The target was a pyridoxamine 5'-phosphate oxidase-like domain-containing protein from Eubacteriales.

Target sequence, possibly a single domain: MKMDFLNEFNRIMDGTKNIALATTVEDIPNVRLVNFYYNPENKGVVYFATFKGSSKLLEFSNNDKTAFTTIPVNSSEHVRVINASVQKSNLTIYDLKEEFVKKHPDYEITIAQAGQMLEVYELHFKEANVILGIKQAAKIAL

Starting minibinder sequence: MTEVERLKKEFAARMTVLFNLYDALAKYGTGSGEGEFHVLQSMDMVTFNYAYLIKEAKEEERARQ

Co-folded model of the target and the binder:
Amino acid sequence: MKMDFLNEFNRIMDGTKNIALATTVEDIPNVRLVNFYYNPENKGVVYFATFKGSSKLLEFSNNDKTAFTTIPVNSSEHVRVINASVQKSNLTIYDLKEEFVKKHPDYEITIAQAGQMLEVYELHFKEANVILGIKQAAKIAL
Amino acid sequence: MTEVERLKKEFAARMTVLFNLYDALAKYGTGSGEGEFHVLQSMDMVTFNYAYLIKEAKEEERARQ
């Protein structure tokens, strides 16, 4: 059976709640888990929200280069991206509320309690590594 | 008010929001712990960011004297 790695990419991104996001501030690496949203119709763009004061203005303002991996649950399948850039989104969490809550039900409470403290960021990438198993991996273009 | 004092007040206000959110998720959330984890991680990150900003502000105040 011929593997469709773009379809597999979309499946993993839809079925995975978290990515581990790597950033750098003054050559010091940092990593955190973020809940994310991905729309296949908007290729190569991942949305995530952070609280004001946790986004580290110095991290993003000084170096927008990032990398991330999905965190699999009950699977070894994952997506890894090493050439992403991060930027603040023009969208608010209220603009994305329906989609975030559908994927992350706790966001109903999070937005209701602290939505004005949330900021939305975008990860932009043109390539992704899709790993399904031994000898079942490909780099795709987005 | 000094920049150090402003940053400390802002930090306290933001931590208060996160604390109250943690309690709301624990009481009314899905019970998965996922939201709580995200809040605890955010508290950690906010703390590190403000420690850095306050240190920087203290150094800048010292340089002006």

None of these binders was made or assayed, and all structures and binding effects are predictions.

## Ala24 to Lys

Changing Ala24 to Lys in the binder's first helix left the ranking about level with the starting design. Both side chains rested against target Gln113, so the longer, charged one found no new partner. Elsewhere, binder His38 gained contact with target Phe51, and binder Glu34 lost a hydrogen bond to target Asn18. The starting sequence remained the working design.

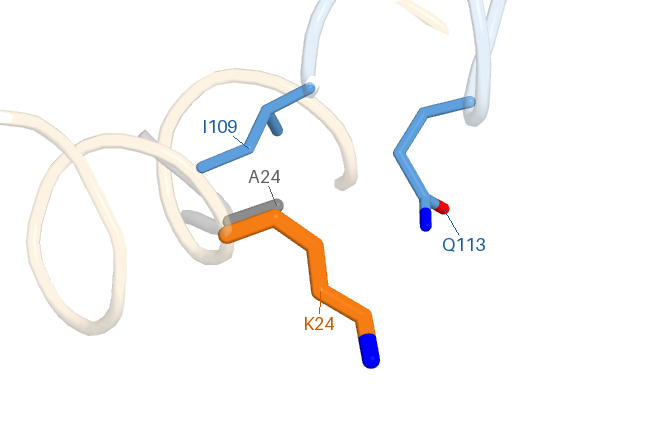
Binder Ala24 to Lys near target Ile109 and Gln113, with the old side chain in gray, the new one in orange and target residues in blue. These views use one predicted model apiece and draw its polar contacts as dashes; some don't hold up in repeat predictions, and the text doesn't count them.

## Ser42 to Ala

Ser42 to Ala, in the second helix, made the binder far less likely to bind, by the model. The serine had sat against target Phe51, and the variant could not be placed reliably on the target. Alanine lacks only the hydroxyl, which suggests that this group mattered, but the contacts showed no hydrogen bond to explain why. Ser42 was kept.

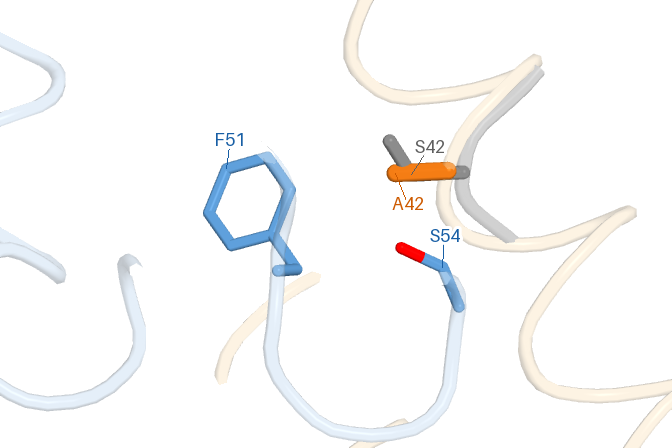
Binder Ser42 to Ala, overlaid on the earlier pose, with target Phe51 and Ser54.

## His38 to Ser

The variant with His38 to Ser in the second helix ranked about the same as the working design. Histidine had only grazed target Leu33 and Asn35, whereas serine formed a hydrogen bond to Asn35. Losses elsewhere may have offset this, including the bond from binder Glu34 to target Asn18 and the contact of binder Leu18 with target Met117. The substitution was not adopted.

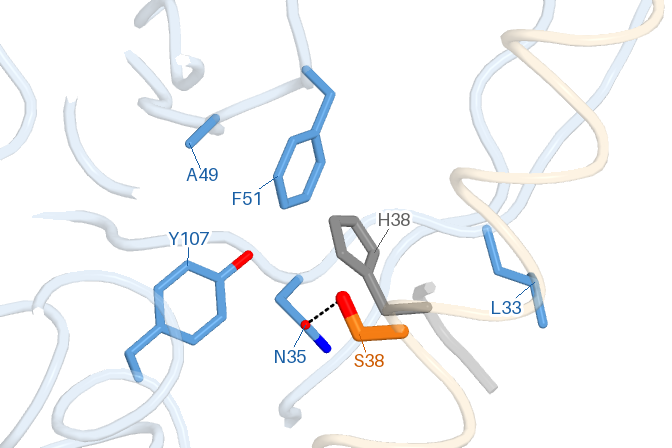
Binder His38 to Ser among target Leu33, Asn35, Ala49, Phe51 and Tyr107.

## Arg14 to Tyr

Arg14 to Tyr, in the binder's first helix, was expected to reduce affinity greatly. Arginine had lain against target Lys52 and Met117, and with tyrosine no dependable binding arrangement emerged. A rigid aromatic ring may fit poorly where a long, flexible side chain had been. The working design retained Arg14.

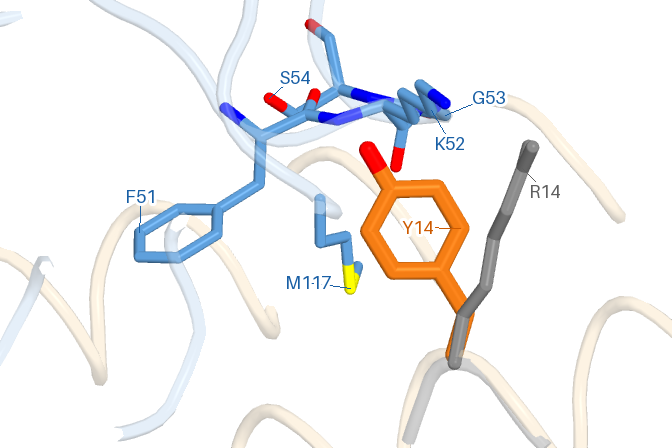
Binder Arg14 to Tyr, superimposed on the earlier pose, with target Phe51 through Ser54 and Met117.

## Ala24 to Phe

With Ala24 to Phe, the binder ranked far worse. Alanine had contacted target Gln113, but the variant's position on the target was too uncertain to assign contacts. Since lysine had been tolerated at this first-helix site, the likely difficulty was the ring's width and rigidity rather than side-chain length. Ala24 stayed.

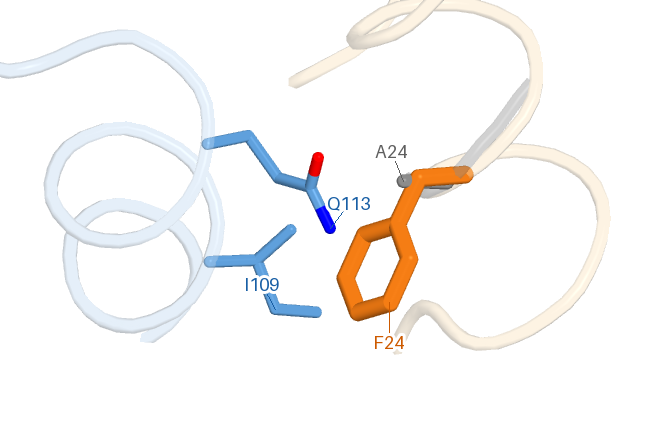
Binder Ala24 to Phe, overlaid on the earlier pose, beside target Ile109 and Gln113.

## Met45 to Glu

Met45 to Glu, in the binder's second helix, was expected to enhance affinity. Methionine had simply leaned on target Arg32 and Ser54. Glutamate formed salt bridges with target Arg32 and Lys56 and a hydrogen bond with Ser54, while its backbone bonded to that of target Ser55. An acidic side chain appeared to suit this polar, positively charged patch better than a hydrophobic one.

Farther away, target Asp106 lost both a backbone hydrogen bond from binder Gly35 and its closeness to the like charge of binder Glu36. This variant became the working design.

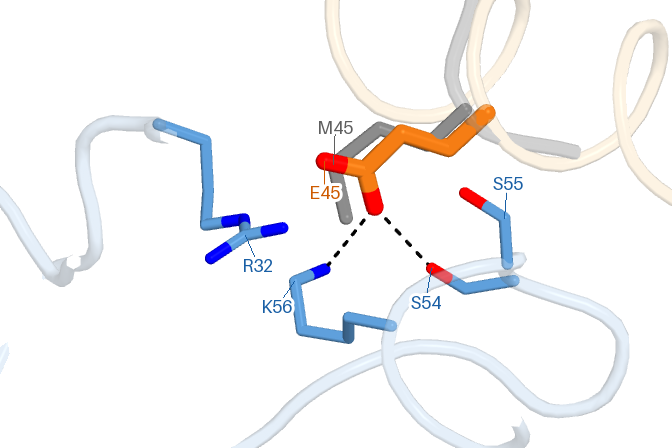
Binder Met45 to Glu with target Arg32, Ser54, Ser55 and Lys56.

## Glu34 to His

The substitution Glu34 to His, early in the second helix, ranked worse than the new working design. Glutamate had made a salt bridge with target Lys17 and hydrogen bonds with target Asn18 and Asn35. Histidine, which is mostly uncharged, kept only a faint contact with Lys17. Losing those polar interactions probably contributed, and binder Glu36 also came near the like-charged target Asp106 again. Glu34 was retained.

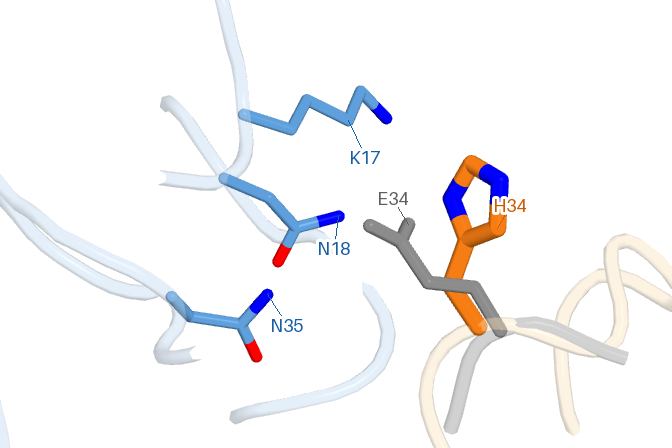
Binder Glu34 to His beside target Lys17, Asn18 and Asn35.

## Gly35 to Ser

By the model, Gly35 to Ser in the second helix made the binder more likely to bind. Glycine had scarcely reached target Asp106 in the working design, whereas serine sat against it and formed a hydrogen bond. A small hydrogen-bond donor is a natural partner for a carboxylate, and replacing flexible glycine may also have steadied the helix. Ser35 joined Glu45 in the working design.

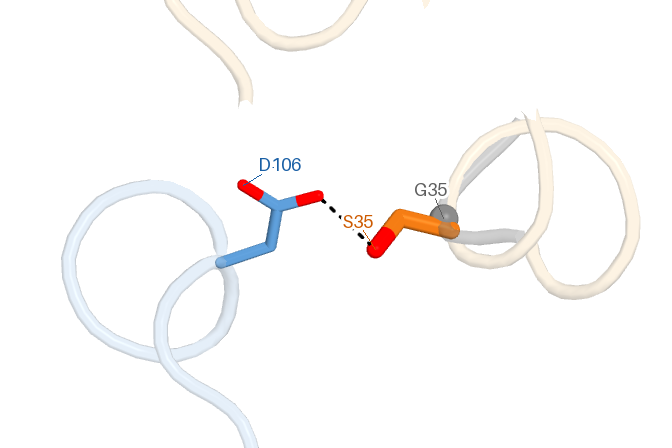
Binder Gly35 to Ser next to target Asp106.

## Val46 to Ile

Val46 to Ile, in the binder's second helix, had little effect on predicted affinity. Valine had skimmed the target loop of Lys52, Gly53 and Ser54. The larger isoleucine made fuller contact with target Gly53, but binder Asn49 lost its own packing there, so the two changes may have cancelled. Val46 remained.

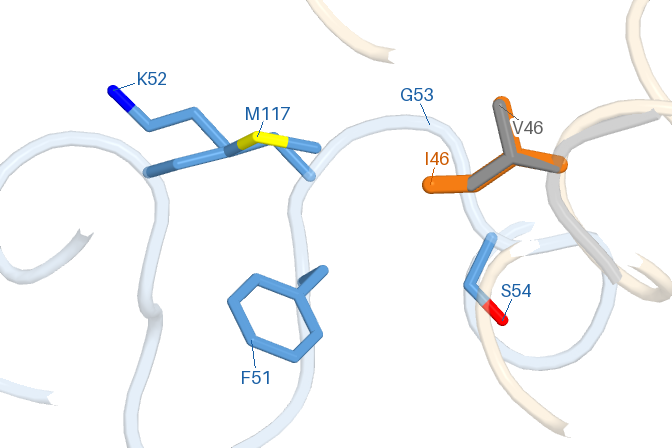
Binder Val46 to Ile with target Phe51 through Ser54 and Met117.

## Asn49 to Thr

A better ranking followed from Asn49 to Thr, farther along the second helix. Asparagine had lain along target Gly53, Ser54 and Ser55, with a hydrogen bond to the Gly53 backbone. Threonine kept that bond, added one to the backbone of target Ser55 and reached target Leu58. Its hydroxyl and methyl groups plausibly suited a spot where exposed backbone adjoins a hydrophobic side chain.

Binder Glu45 also changed partners, gaining hydrogen bonds to target Ser55 and the Lys56 backbone while giving up the Arg32 salt bridge and the Ser54 hydrogen bond. Thr49 was carried forward with Ser35 and Glu45.

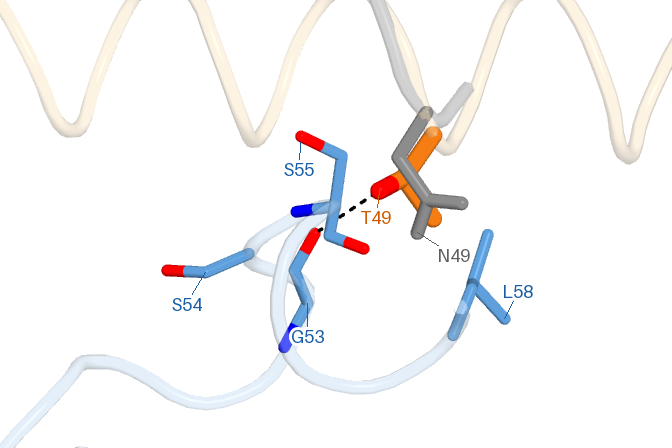
Binder Asn49 to Thr with target Gly53, Ser54, Ser55 and Leu58.

## Tyr52 to Val

The binder with Tyr52 to Val was about as likely to bind as the working design, by the model. This second-helix tyrosine had only brushed target Leu58, and valine made no lasting contact with the target. The ring therefore seemed to add little at the edge of the interface. The working design was unchanged.

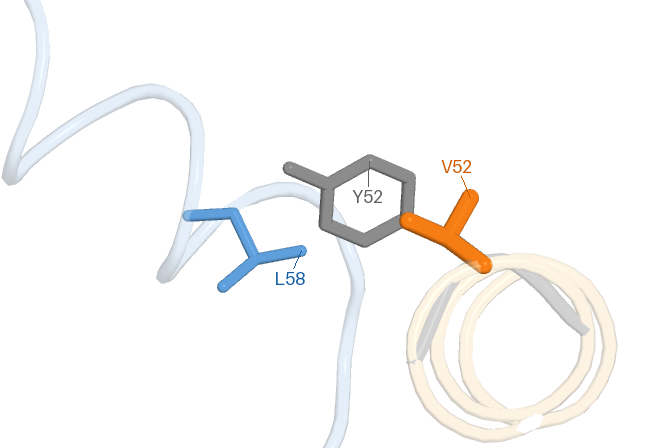
Binder Tyr52 to Val near target Leu58.

## Val46 to Ile with Thr49 present

Val46 to Ile, now made in the binder carrying Thr49, again ranked about the same. Isoleucine settled against target Gly53, where valine had made only glancing contacts with that loop and target Met117. Salt bridges returned between binder Glu34 and target Lys17 and between binder Glu45 and target Arg32, while binder Phe48 lost contact with target Ser55. These shifts brought no clear benefit, and Val46 stayed.

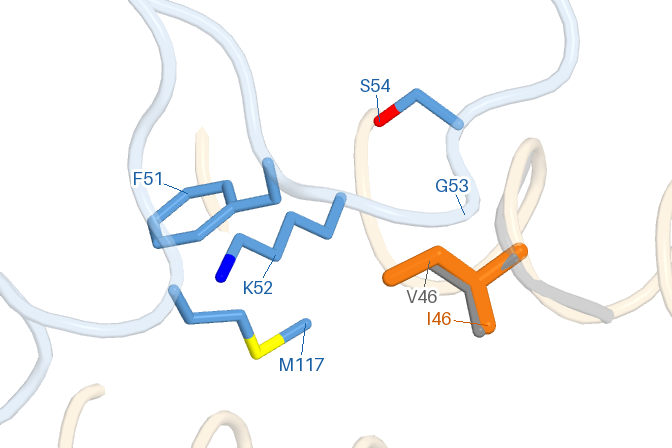
Val46 to Ile in the Thr49 binder, with target Phe51 through Ser54 and Met117.

## Arg14 to Lys

Expected affinity held roughly steady with Arg14 to Lys in the first helix. Lysine lay against target Lys52 and Met117 as arginine had, and binder Glu45 regained its salt bridge with target Arg32. Set beside the tyrosine result, this suggested that the site accepts a long, flexible, basic side chain without needing arginine specifically. The substitution was not carried forward.

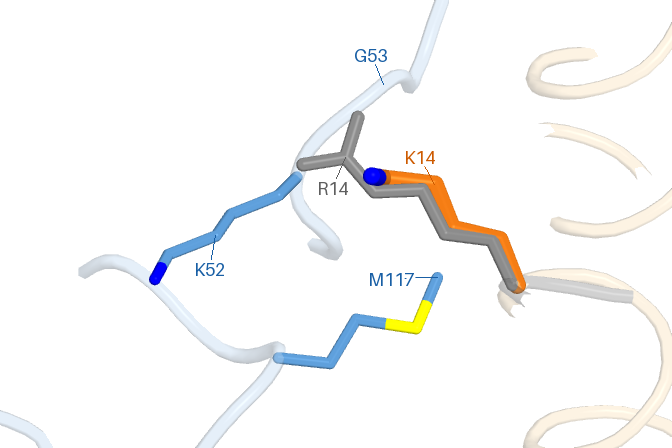
Binder Arg14 to Lys beside target Lys52, Gly53 and Met117.

## Phe48 to Tyr

Phe48 to Tyr, in the binder's second helix, made no appreciable difference to the ranking. Either ring rested on target Ser55, and the added hydroxyl found no hydrogen-bond partner on the target. The salt bridge between binder Glu34 and target Lys17 reappeared without evident benefit. Phe48 was kept.

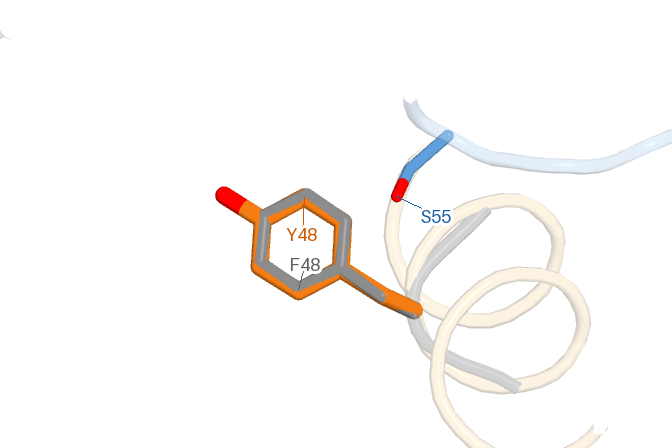
Binder Phe48 to Tyr next to target Ser55.

## Glu45 to Gly

Changing the binder's Glu45 to Gly was expected to reduce affinity. Glutamate had made hydrogen bonds to target Ser55 and the Lys56 backbone, along with a salt bridge to Lys56. Glycine had only marginal contact with target Gly53 and Ser54. The loss of this network was the likely cause, and glycine may also have loosened the second helix. New links from binder Glu34 to target Lys17 and from binder His38 to the backbone of target Leu33 did not compensate, so Glu45 stayed.

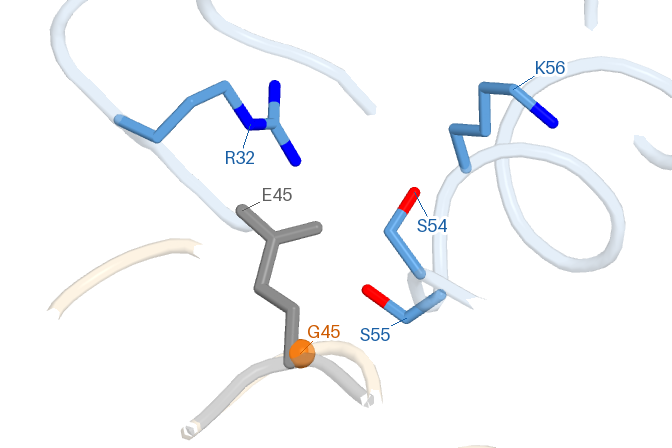
Binder Glu45 to Gly with target Arg32, Ser54, Ser55 and Lys56.

## Glu45 to Thr

The variant carrying Glu45 to Thr also ranked worse. Threonine touched target Ser54 and Leu57 but reproduced none of glutamate's polar bonds to target Ser55 and Lys56. Target Ser55 also lost its contact with binder Phe48 and its backbone hydrogen bond with binder Thr49. Together with methionine and glycine, this result suggested that the position needs both reach and negative charge. Glu45 was retained.

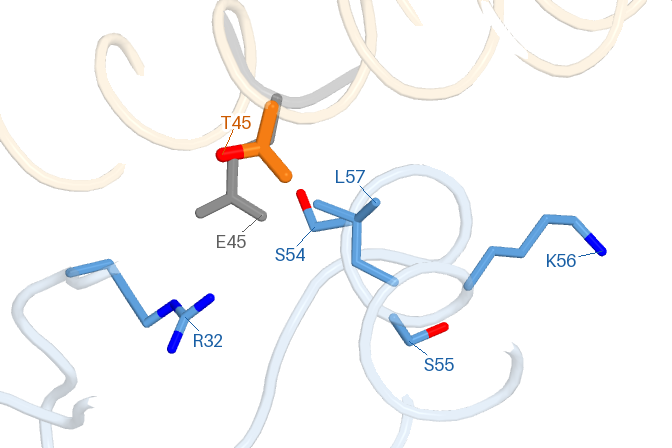
Binder Glu45 to Thr with target Arg32 and Ser54 through Leu57.

## Phe48 to Asn

Phe48 to Asn left the binder's modelled likelihood of binding essentially unchanged. Phenylalanine had rested on target Ser55, whereas asparagine had no persistent target contact. Binder Glu34 and Glu45 regained salt bridges with target Lys17 and Arg32, respectively. With tyrosine and asparagine both tolerated, position 48 appeared to contribute little. The working design kept Phe48.

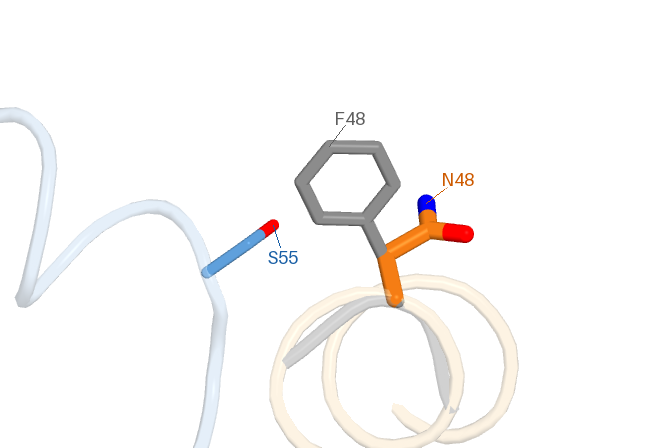
Binder Phe48 to Asn near target Ser55.

## The resulting design

The best design combined Gly35 to Ser, Met45 to Glu and Asn49 to Thr. It ranked far better than the starting design, and its interface was predicted with confidence.

Final sequence: MTEVERLKKEFAARMTVLFNLYDALAKYGTGSGESEFHVLQSMDEVTFTYAYLIKEAKEEERARQ

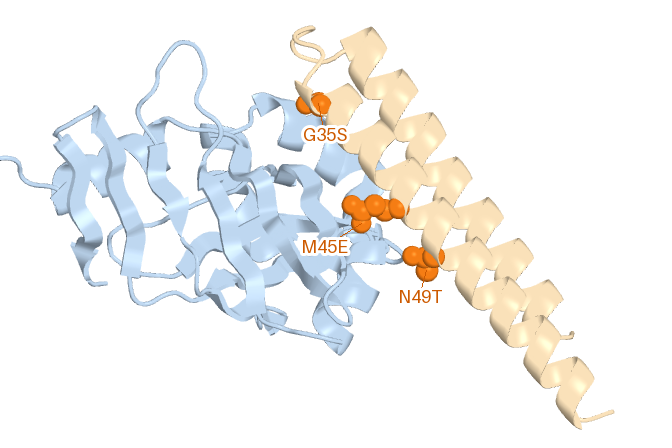
The whole final complex, with the target in pale blue, the binder in pale orange and the side chains of binder Ser35, Glu45 and Thr49 as orange spheres.

## What the predictions favored

The predictions favored well-matched polar side chains along the binder's second helix. Glutamate at position 45 engaged target Ser55 and Lys56, threonine at 49 bonded to the backbone of target Gly53 and Ser55, and serine at 35 paired with target Asp106. Also worth keeping were glutamate at 34, facing target Asn18 and Asn35, and serine at 42, against target Phe51.

On the first helix, the predictions favored a flexible, basic residue at position 14 and accepted alanine or lysine at 24. Binder Val17, Leu18, Leu21 and Leu25 formed a hydrophobic face against target Phe51 and the helical stretch from Asp106 to Met117. These were never varied, so their value was inferred from contacts alone, as was that of binder Thr30, Phe37 and Gln41. The substitutions tried at binder positions 38, 46, 48 and 52 made little difference.

By the model, the changes most important to avoid were tyrosine at binder position 14, phenylalanine at 24 and alanine at 42, followed by histidine at 34 and glycine or threonine at 45.